Q: The target is the toxin HigB-1, a plasmid maintenance system killer protein from Neisseria zoodegmatis.

Target sequence: MIKSFKHKGLAIFFETGNKAGIQANHAEKLKLQLSALNRATSPRDVNAPGWQLHQLSGNLKDHWSIKVNGNWRITFRFNGNDVEVVDYQDYH

Starting nanobody, numbered sequentially: QVQLQESGGGLVQAGGSLRLSCAASGRTSSIKAMGWFRQAPGKEREFVATIILSGGDTYYTDSVKGRFTISRDNAKNTVYLQMNSLKPDDTAVYYCAALTVAYVGELDEDDLAYWGQGTQVTVSS

The two are predicted to dock like this:
Amino acid sequence: MIKSFKHKGLAIFFETGNKAGIQANHAEKLKLQLSALNRATSPRDVNAPGWQLHQLSGNLKDHWSIKVNGNWRITFRFNGNDVEVVDYQDYH
Amino acid sequence: QVQLQESGGGLVQAGGSLRLSCAASGRTSSIKAMGWFRQAPGKEREFVATIILSGGDTYYTDSVKGRFTISRDNAKNTVYLQMNSLKPDDTAVYYCAALTVAYVGELDEDDLAYWGQGTQVTVSS
Repeated sequence: MIKSFKHKGLAIFFETGNKAGIQANHAEKLKLQLSALNRATSPRDVNAPGWQLHQLSGNLKDHWSIKVNGNWRITFRFNGNDVEVVDYQDYH
Repeated sequence: QVQLQESGGGLVQAGGSLRLSCAASGRTSSIKAMGWFRQAPGKEREFVATIILSGGDTYYTDSVKGRFTISRDNAKNTVYLQMNSLKPDDTAVYYCAALTVAYVGELDEDDLAYWGQGTQVTVSS
């Protein structure tokens, strides 16, 4: 389950559906990806086609990234079966 | 509807300690995070600390890191702020606040759903 967010607008979107704090044209994909993260128990549970799941390196080696659209990505960490510190960033 | 009740404020000498408590009551199942703000005389209210109730993740403003610890007791619907090594600059009214999303970071007053009444902390030199 998702236990925490590092992105305020994404947290509000996840809890309420309010799109004000996200890119509105990402809403349908974010809904799908957040639903998958909330059900996930390991990184492989979010290894869908086109999501480009990969593990981050260095100080973030426990963190993973999936692609939303364009240069935008979701990053997150697993703690056991839970997903934590979900973030949403433009990787320009 | 949620009510937040602060307690534990008072007068303390510089270098001393206090523990603030905030008990939540009412429809508390919607609360995902709780935190503390403070307002010094003549200043804007500022963020102090936050805790995620389910996972226990915390975030602190820089001026209190290493001196203040936020913790929770979910069975009592209560959060605590342990304040050590208090300084005169920590003098303020401390407000408990609650958030309906599990956001780890500096809280904005506009994103908060519920506020307590505040408790005075005075640190004498």

A: No measurements stand behind these structures and outcomes; all are predictions.

Q: Binder Ala102, in CDR3, makes a backbone-to-backbone hydrogen bond with target Phe5. Categorise Ala102Glu: affinity-enhancing, affinity-reducing or affinity-neutral.

A: Strongly affinity-reducing, by prediction. No reliable binding pose emerges. A longer side chain may be hard to fit where the backbones meet.

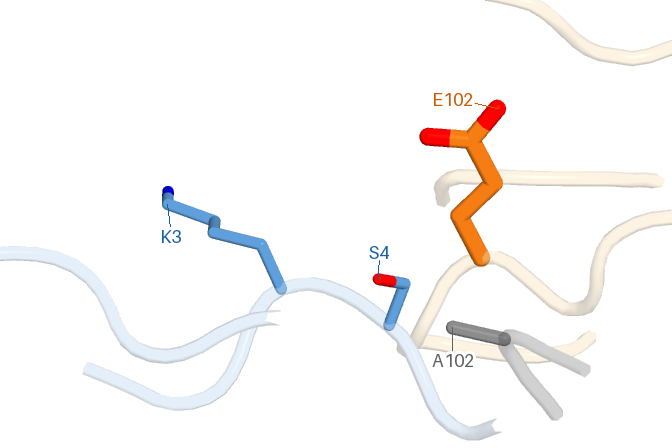
Ala102Glu near target Lys3 and Ser4, with the old side chain gray, the new one orange and target residues blue. The close-ups each come from a single predicted structure, whose polar contacts are dashed; only those that persist from model to model count as bonds in the text.

Q: Binder Tyr103, in CDR3, rests against target Lys6, His7 and Lys8. After Tyr103Glu, does binding go down?

A: Yes, predicted binding drops sharply, and the model cannot place the binder confidently. Even beside lysines, a negative charge apparently cannot replace the ring's broad packing surface.

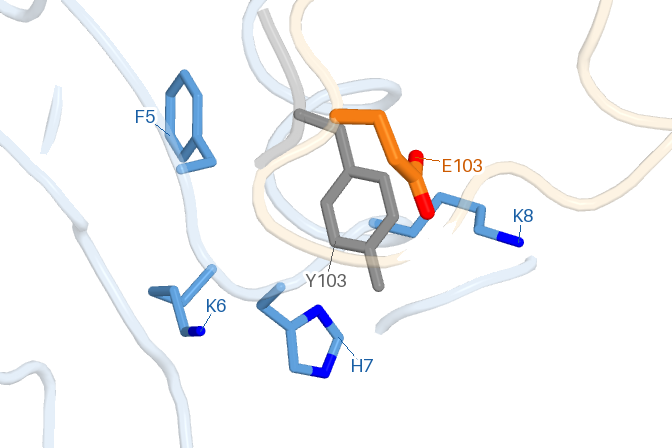
Tyr103Glu, laid onto the parent's pose, with target Phe5, Lys6, His7 and Lys8.

Q: Binder Val104, in CDR3, also pairs its backbone with target Phe5. Tell me whether Val104Trp affects binding.

A: It seems to: modelled binding weakens. Tryptophan keeps that bond and reaches target Lys6 and Val85. Binder Tyr59 also meets Val85 and hydrogen-bonds to target Ser4, while binder Asp57 loses its bond to Ser4. The bulky ring may unsettle the surrounding fit.

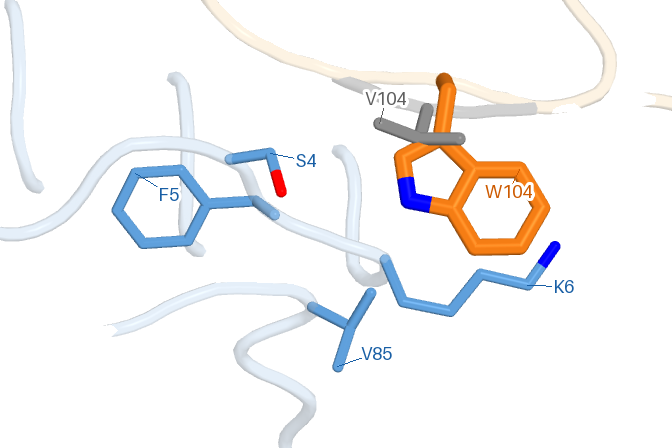
Val104Trp with target Ser4, Phe5, Lys6 and Val85.

Q: Binder Val101, in CDR3, lies against Ala11, Ile12 and Glu15 of a target helix, while binder Ala102 pairs with target Phe5. How would you categorise Val101Leu + Ala102Arg?

A: Affinity-reducing, in the prediction. Leucine loses target Ala11. Arginine keeps the backbone pairing, touches target Lys3, hydrogen-bonds to the Ile2 backbone and forms a salt bridge with Glu15. Binder Val104 gains target Lys6. These additions don't explain the decline, and neither swap can be singled out.

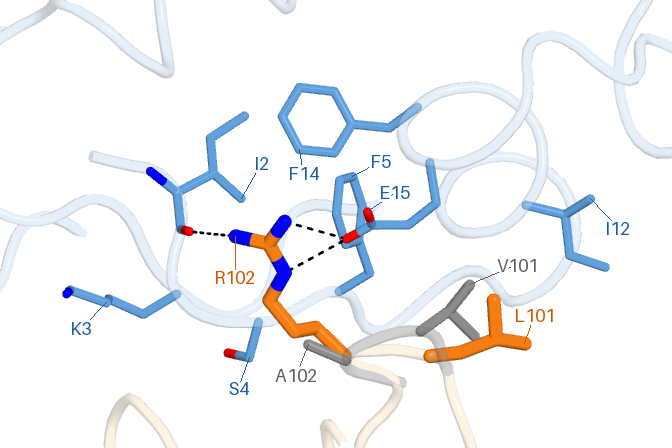
Val101Leu + Ala102Arg with target Ile2, Lys3, Phe5, Ile12 and Glu15.

Q: Binder Tyr103 covers target Lys6 through Lys8, and binder Val104 bonds to target Phe5. Does Tyr103His + Val104Tyr lower binding?

A: Yes, computed binding falls steeply, with no dependable pose. A smaller ring at 103, extra bulk at 104, or both could be responsible.

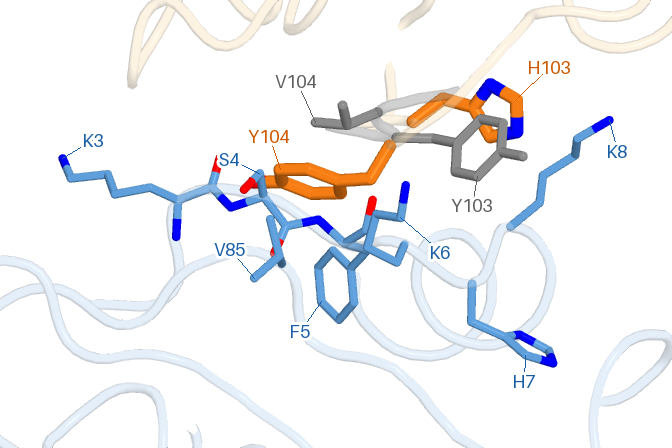
Tyr103His + Val104Tyr, laid onto the parent's pose, with target Lys3 through Lys8 and Val85.

Q: Binder Val101 touches the target helix, and binder Asp111, in CDR3, packs against target Lys8 and forms a salt bridge with it. Does Val101Tyr + Asp111Trp affect binding?

A: It seems to: predicted binding is much weaker, and the pose is uncertain. Tryptophan cannot keep the salt bridge, a plausible cost, though tyrosine may contribute too.

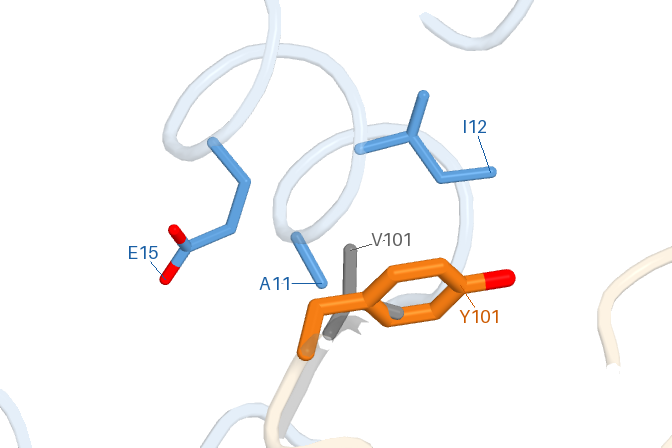
Val101Tyr with target Ala11, Ile12 and Glu15.

Q: Categorise Val104Thr, at the binder valine whose backbone pairs with target Phe5.

A: The model makes it affinity-reducing. Threonine keeps the pairing and adds another hydrogen bond to the Phe5 backbone. Since it resembles valine in shape, the loss suggests a preference for a nonpolar side chain here.

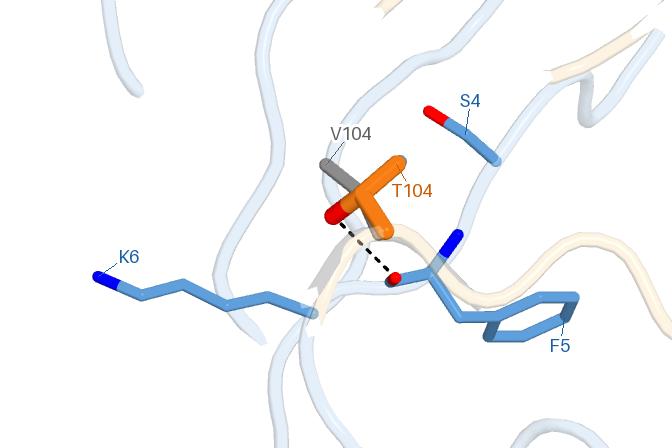
Val104Thr with target Ser4, Phe5 and Lys6.

Q: Binder Asp57, in CDR2, hydrogen-bonds to target Ser4 and sits near target Glu84. Binder Val104 pairs with target Phe5. Does binding drop after Asp57Leu + Val104Ile?

A: No, predicted binding rises instead, and this mutant becomes the parent. Leucine only grazes target Ser4, Arg77 and Val85, while isoleucine keeps the pairing and adds packing on target Lys6. Relieving repulsion from Glu84 could help, as could the modestly larger nonpolar group at 104.

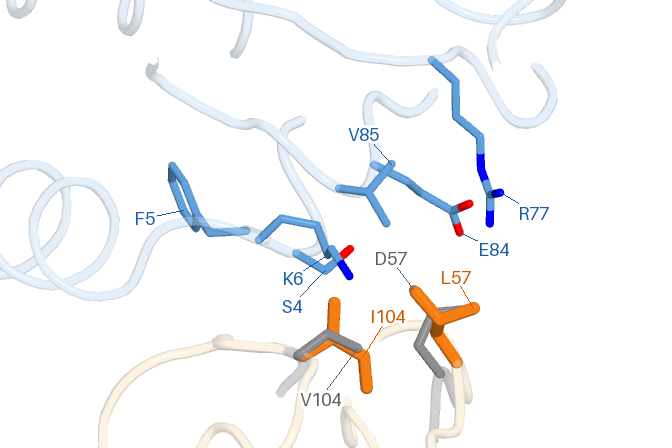
Asp57Leu + Val104Ile with target Ser4, Phe5, Lys6, Arg77, Glu84 and Val85.

Q: Binder Ala102 bonds to target Phe5, and binder Tyr103 lies along target Lys6 through Lys8. Tell me whether Ala102Tyr + Tyr103Gln matters.

A: It seems to: modelled binding weakens greatly, leaving no trustworthy pose. Crowding at 102 and the missing ring at 103 are both plausible causes.

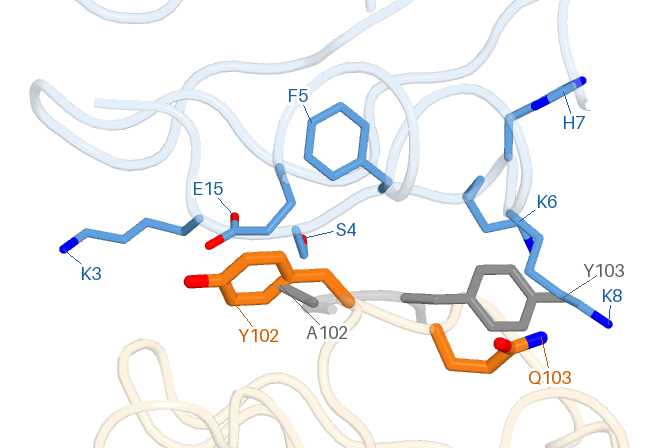
Ala102Tyr + Tyr103Gln, laid onto the parent's pose, with target Lys3 through Lys8 and Glu15.

Q: In this parent, binder Asp108, in CDR3, forms a salt bridge with target Lys8. Which category fits Asp108Glu?

A: Affinity-enhancing, by prediction, so it joins the parent. Glutamate keeps the charge but only brushes Lys8, so the contacts don't explain the gain.

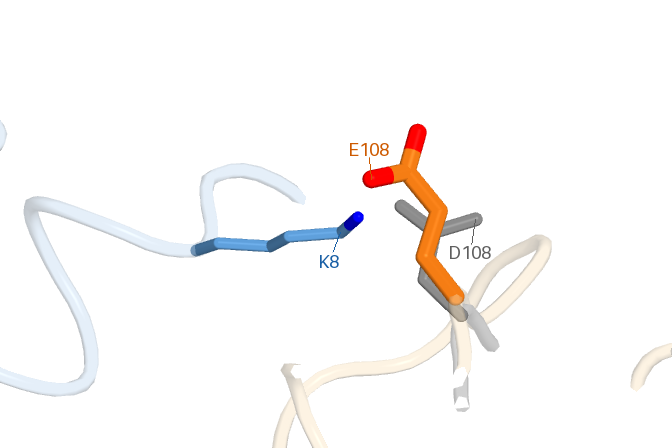
Asp108Glu with target Lys8.

Q: Binder Ala102 still pairs with target Phe5. Does Ala102Arg alone reduce binding?

A: Yes, computed binding goes far down. Arginine keeps the pairing and again reaches target Ile2, Lys3 and Glu15. Those contacts look favorable, but every larger residue tried here appears in a poorer mutant, suggesting limited room.

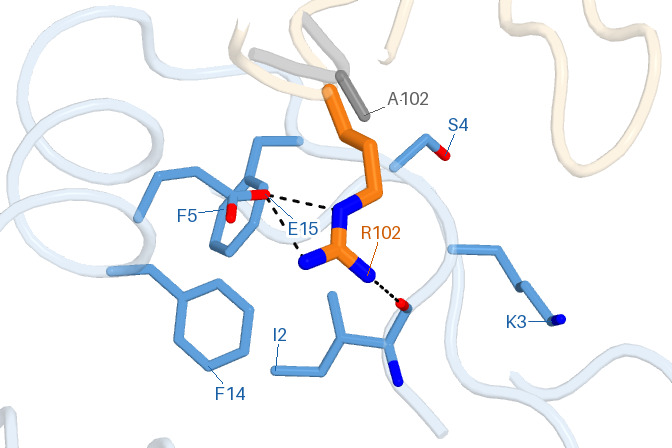
Ala102Arg with target Ile2, Lys3, Ser4, Phe5, Phe14 and Glu15.

Q: Binder Ile104 holds a backbone bond to target Phe5. Does Ile104Glu affect binding?

A: It seems to: predicted binding weakens drastically, and no convincing pose appears. As with threonine, polarity is probably unwelcome here, even near target Lys6.

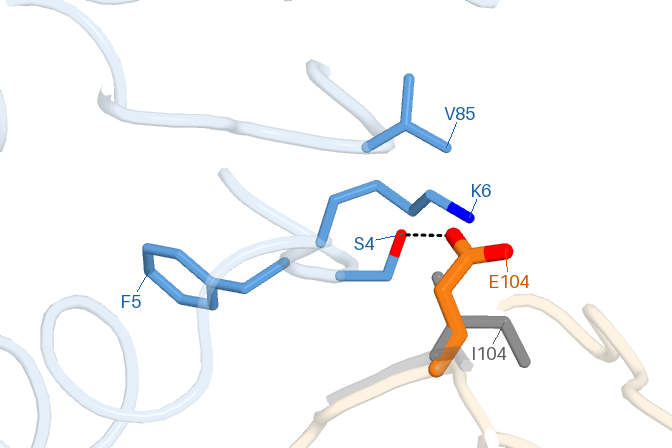
Ile104Glu with target Ser4, Phe5, Lys6 and Val85.

Q: Binder Val101 contacts target Ala11, Ile12 and Glu15, and binder Glu106, in CDR3, skims target Lys8. Categorise Val101Phe + Glu106Pro.

A: Affinity-enhancing in the model, and both swaps are carried forward. Phenylalanine packs against target Lys8, Ala11 and Ile12, and binder Lys32, in CDR1, gains a salt bridge with target Glu15. Proline still only skims Lys8. The ring may cover the helix better, or proline may stiffen the loop; their effects aren't separated.

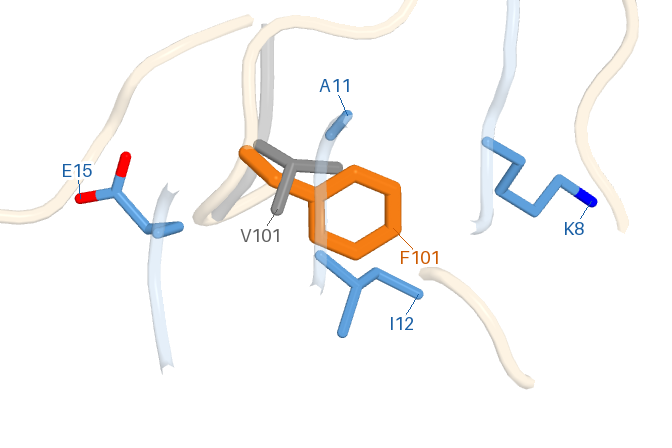
Val101Phe with target Lys8, Ala11, Ile12 and Glu15.

Q: Binder Pro106 lightly touches target Lys8, while binder Asp111 packs and pairs charges with it. After Pro106Ile + Asp111Gly, does binding go down?

A: Yes, by a large predicted margin. Neither new residue keeps a steady target contact. Binder Asp110 takes over the salt bridge and binder Leu112 packs on Lys8, but binder Lys32 loses target Glu15. Removing proline and adding glycine may loosen the loop.

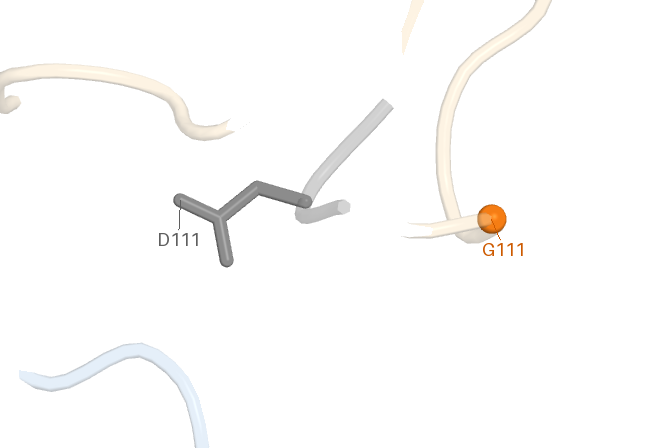
Asp111Gly, with the parent laid onto the mutant's pose.

Q: Binder Tyr103 packs along target Lys6, His7 and Lys8. Tell me whether Tyr103Lys changes binding.

A: It seems to: computed binding is far weaker, without a credible pose. Lysine lacks the ring and probably puts positive charge beside the target's lysines.

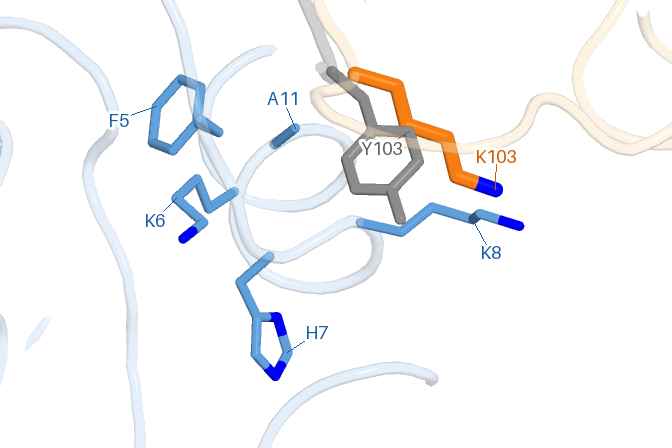
Tyr103Lys with target Phe5 through Lys8 and Ala11, laid onto the parent's pose.

Q: Binder Thr100, in CDR3, has only a glancing contact with target Glu15, while binder Tyr103 covers target Lys6 through Lys8. Categorise Thr100Ile + Tyr103Lys.

A: Strongly affinity-reducing, by prediction, again with no settled pose. Tyr103Lys does this alone, so we learn only that isoleucine doesn't rescue it.

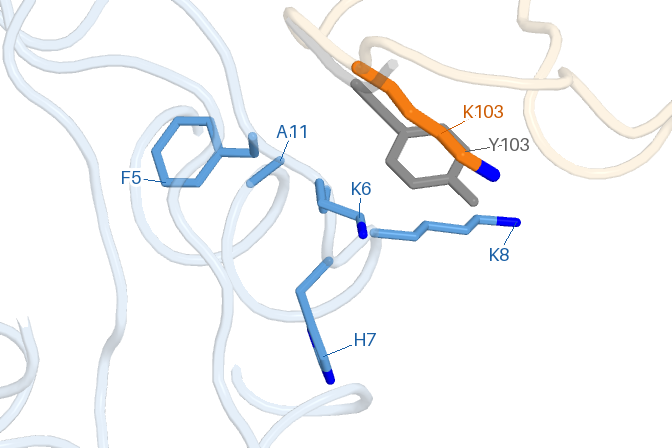
Tyr103Lys with target Phe5, Lys6, His7, Lys8 and Ala11.

Q: Does binding fall with Tyr103His alone, replacing the binder ring that spans target Lys6 through Lys8?

A: Yes, modelled binding falls a long way. Histidine hydrogen-bonds to the target Lys6 backbone but packs only on Lys8, and binder Lys32 loses its bridge to target Glu15. The smaller, more polar ring probably covers too little of this loop.

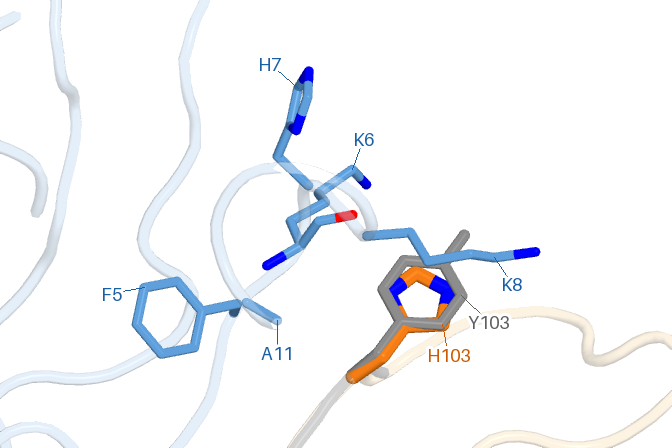
Tyr103His with target Phe5, Lys6, His7, Lys8 and Ala11.

Q: Binder Ala102 pairs with target Phe5, and binder Tyr103 rests on target Lys6 through Lys8. Does Ala102Asp + Tyr103Phe affect binding?

A: It seems to: predicted binding weakens severely. Aspartate keeps the pairing and touches target Lys3, and phenylalanine preserves tyrosine's packing, but binder Lys32 again loses target Glu15. Earlier results at 102 make aspartate suspect, though the missing hydroxyl could also matter.

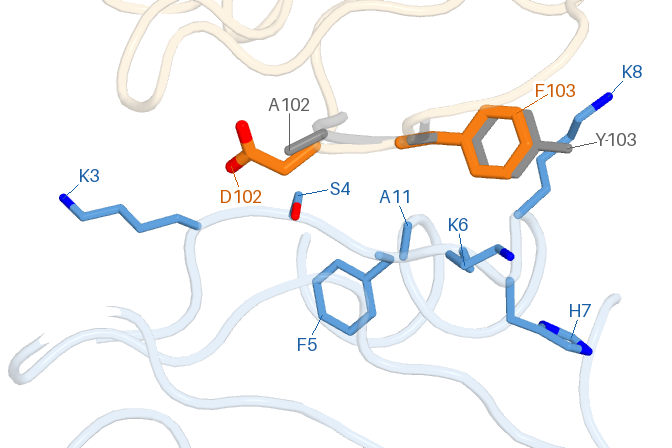
Ala102Asp + Tyr103Phe with target Lys3 through Lys8 and Ala11.

Q: Which design is best overall?

A: The parent carrying Asp57Leu + Val101Phe + Val104Ile + Glu106Pro + Asp108Glu. It is predicted to bind far better than the start, with a confidently modelled interface.

Its sequence: QVQLQESGGGLVQAGGSLRLSCAASGRTSSIKAMGWFRQAPGKEREFVATIILSGGLTYYTDSVKGRFTISRDNAKNTVYLQMNSLKPDDTAVYYCAALTFAYIGPLEEDDLAYWGQGTQVTVSS

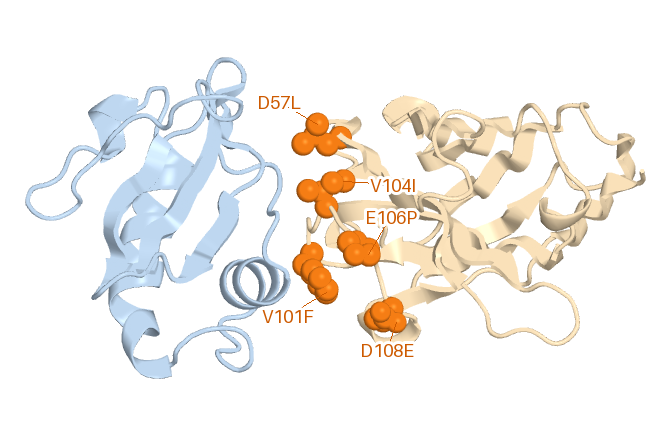
The final complex, with the target pale blue, the binder pale orange and side chains that differ from the start as orange spheres.

Q: What does this target want from a binder?

A: The predictions favor a CDR3 whose backbone pairs with target Phe5 through positions 102 and 104, with small alanine at 102 and a moderately sized nonpolar residue such as isoleucine at 104. They favor tyrosine at 103, spanning target Lys6 through Lys8. The best design also lays Phe101 against the target helix and Ile52 against target Ser4, with salt bridges from binder Asp111 to target Lys8 and binder Lys32 to target Glu15. Its Leu57, Pro106 and Glu108 make little direct contact.

The predictions argue against larger or charged residues at 102, charges or histidine at 103, and polar or very bulky groups at 104. Replacing Asp111 looks risky, though it never changes alone. Extra hydrogen bonds and salt bridges at 102 through 104 do not by themselves improve predicted binding.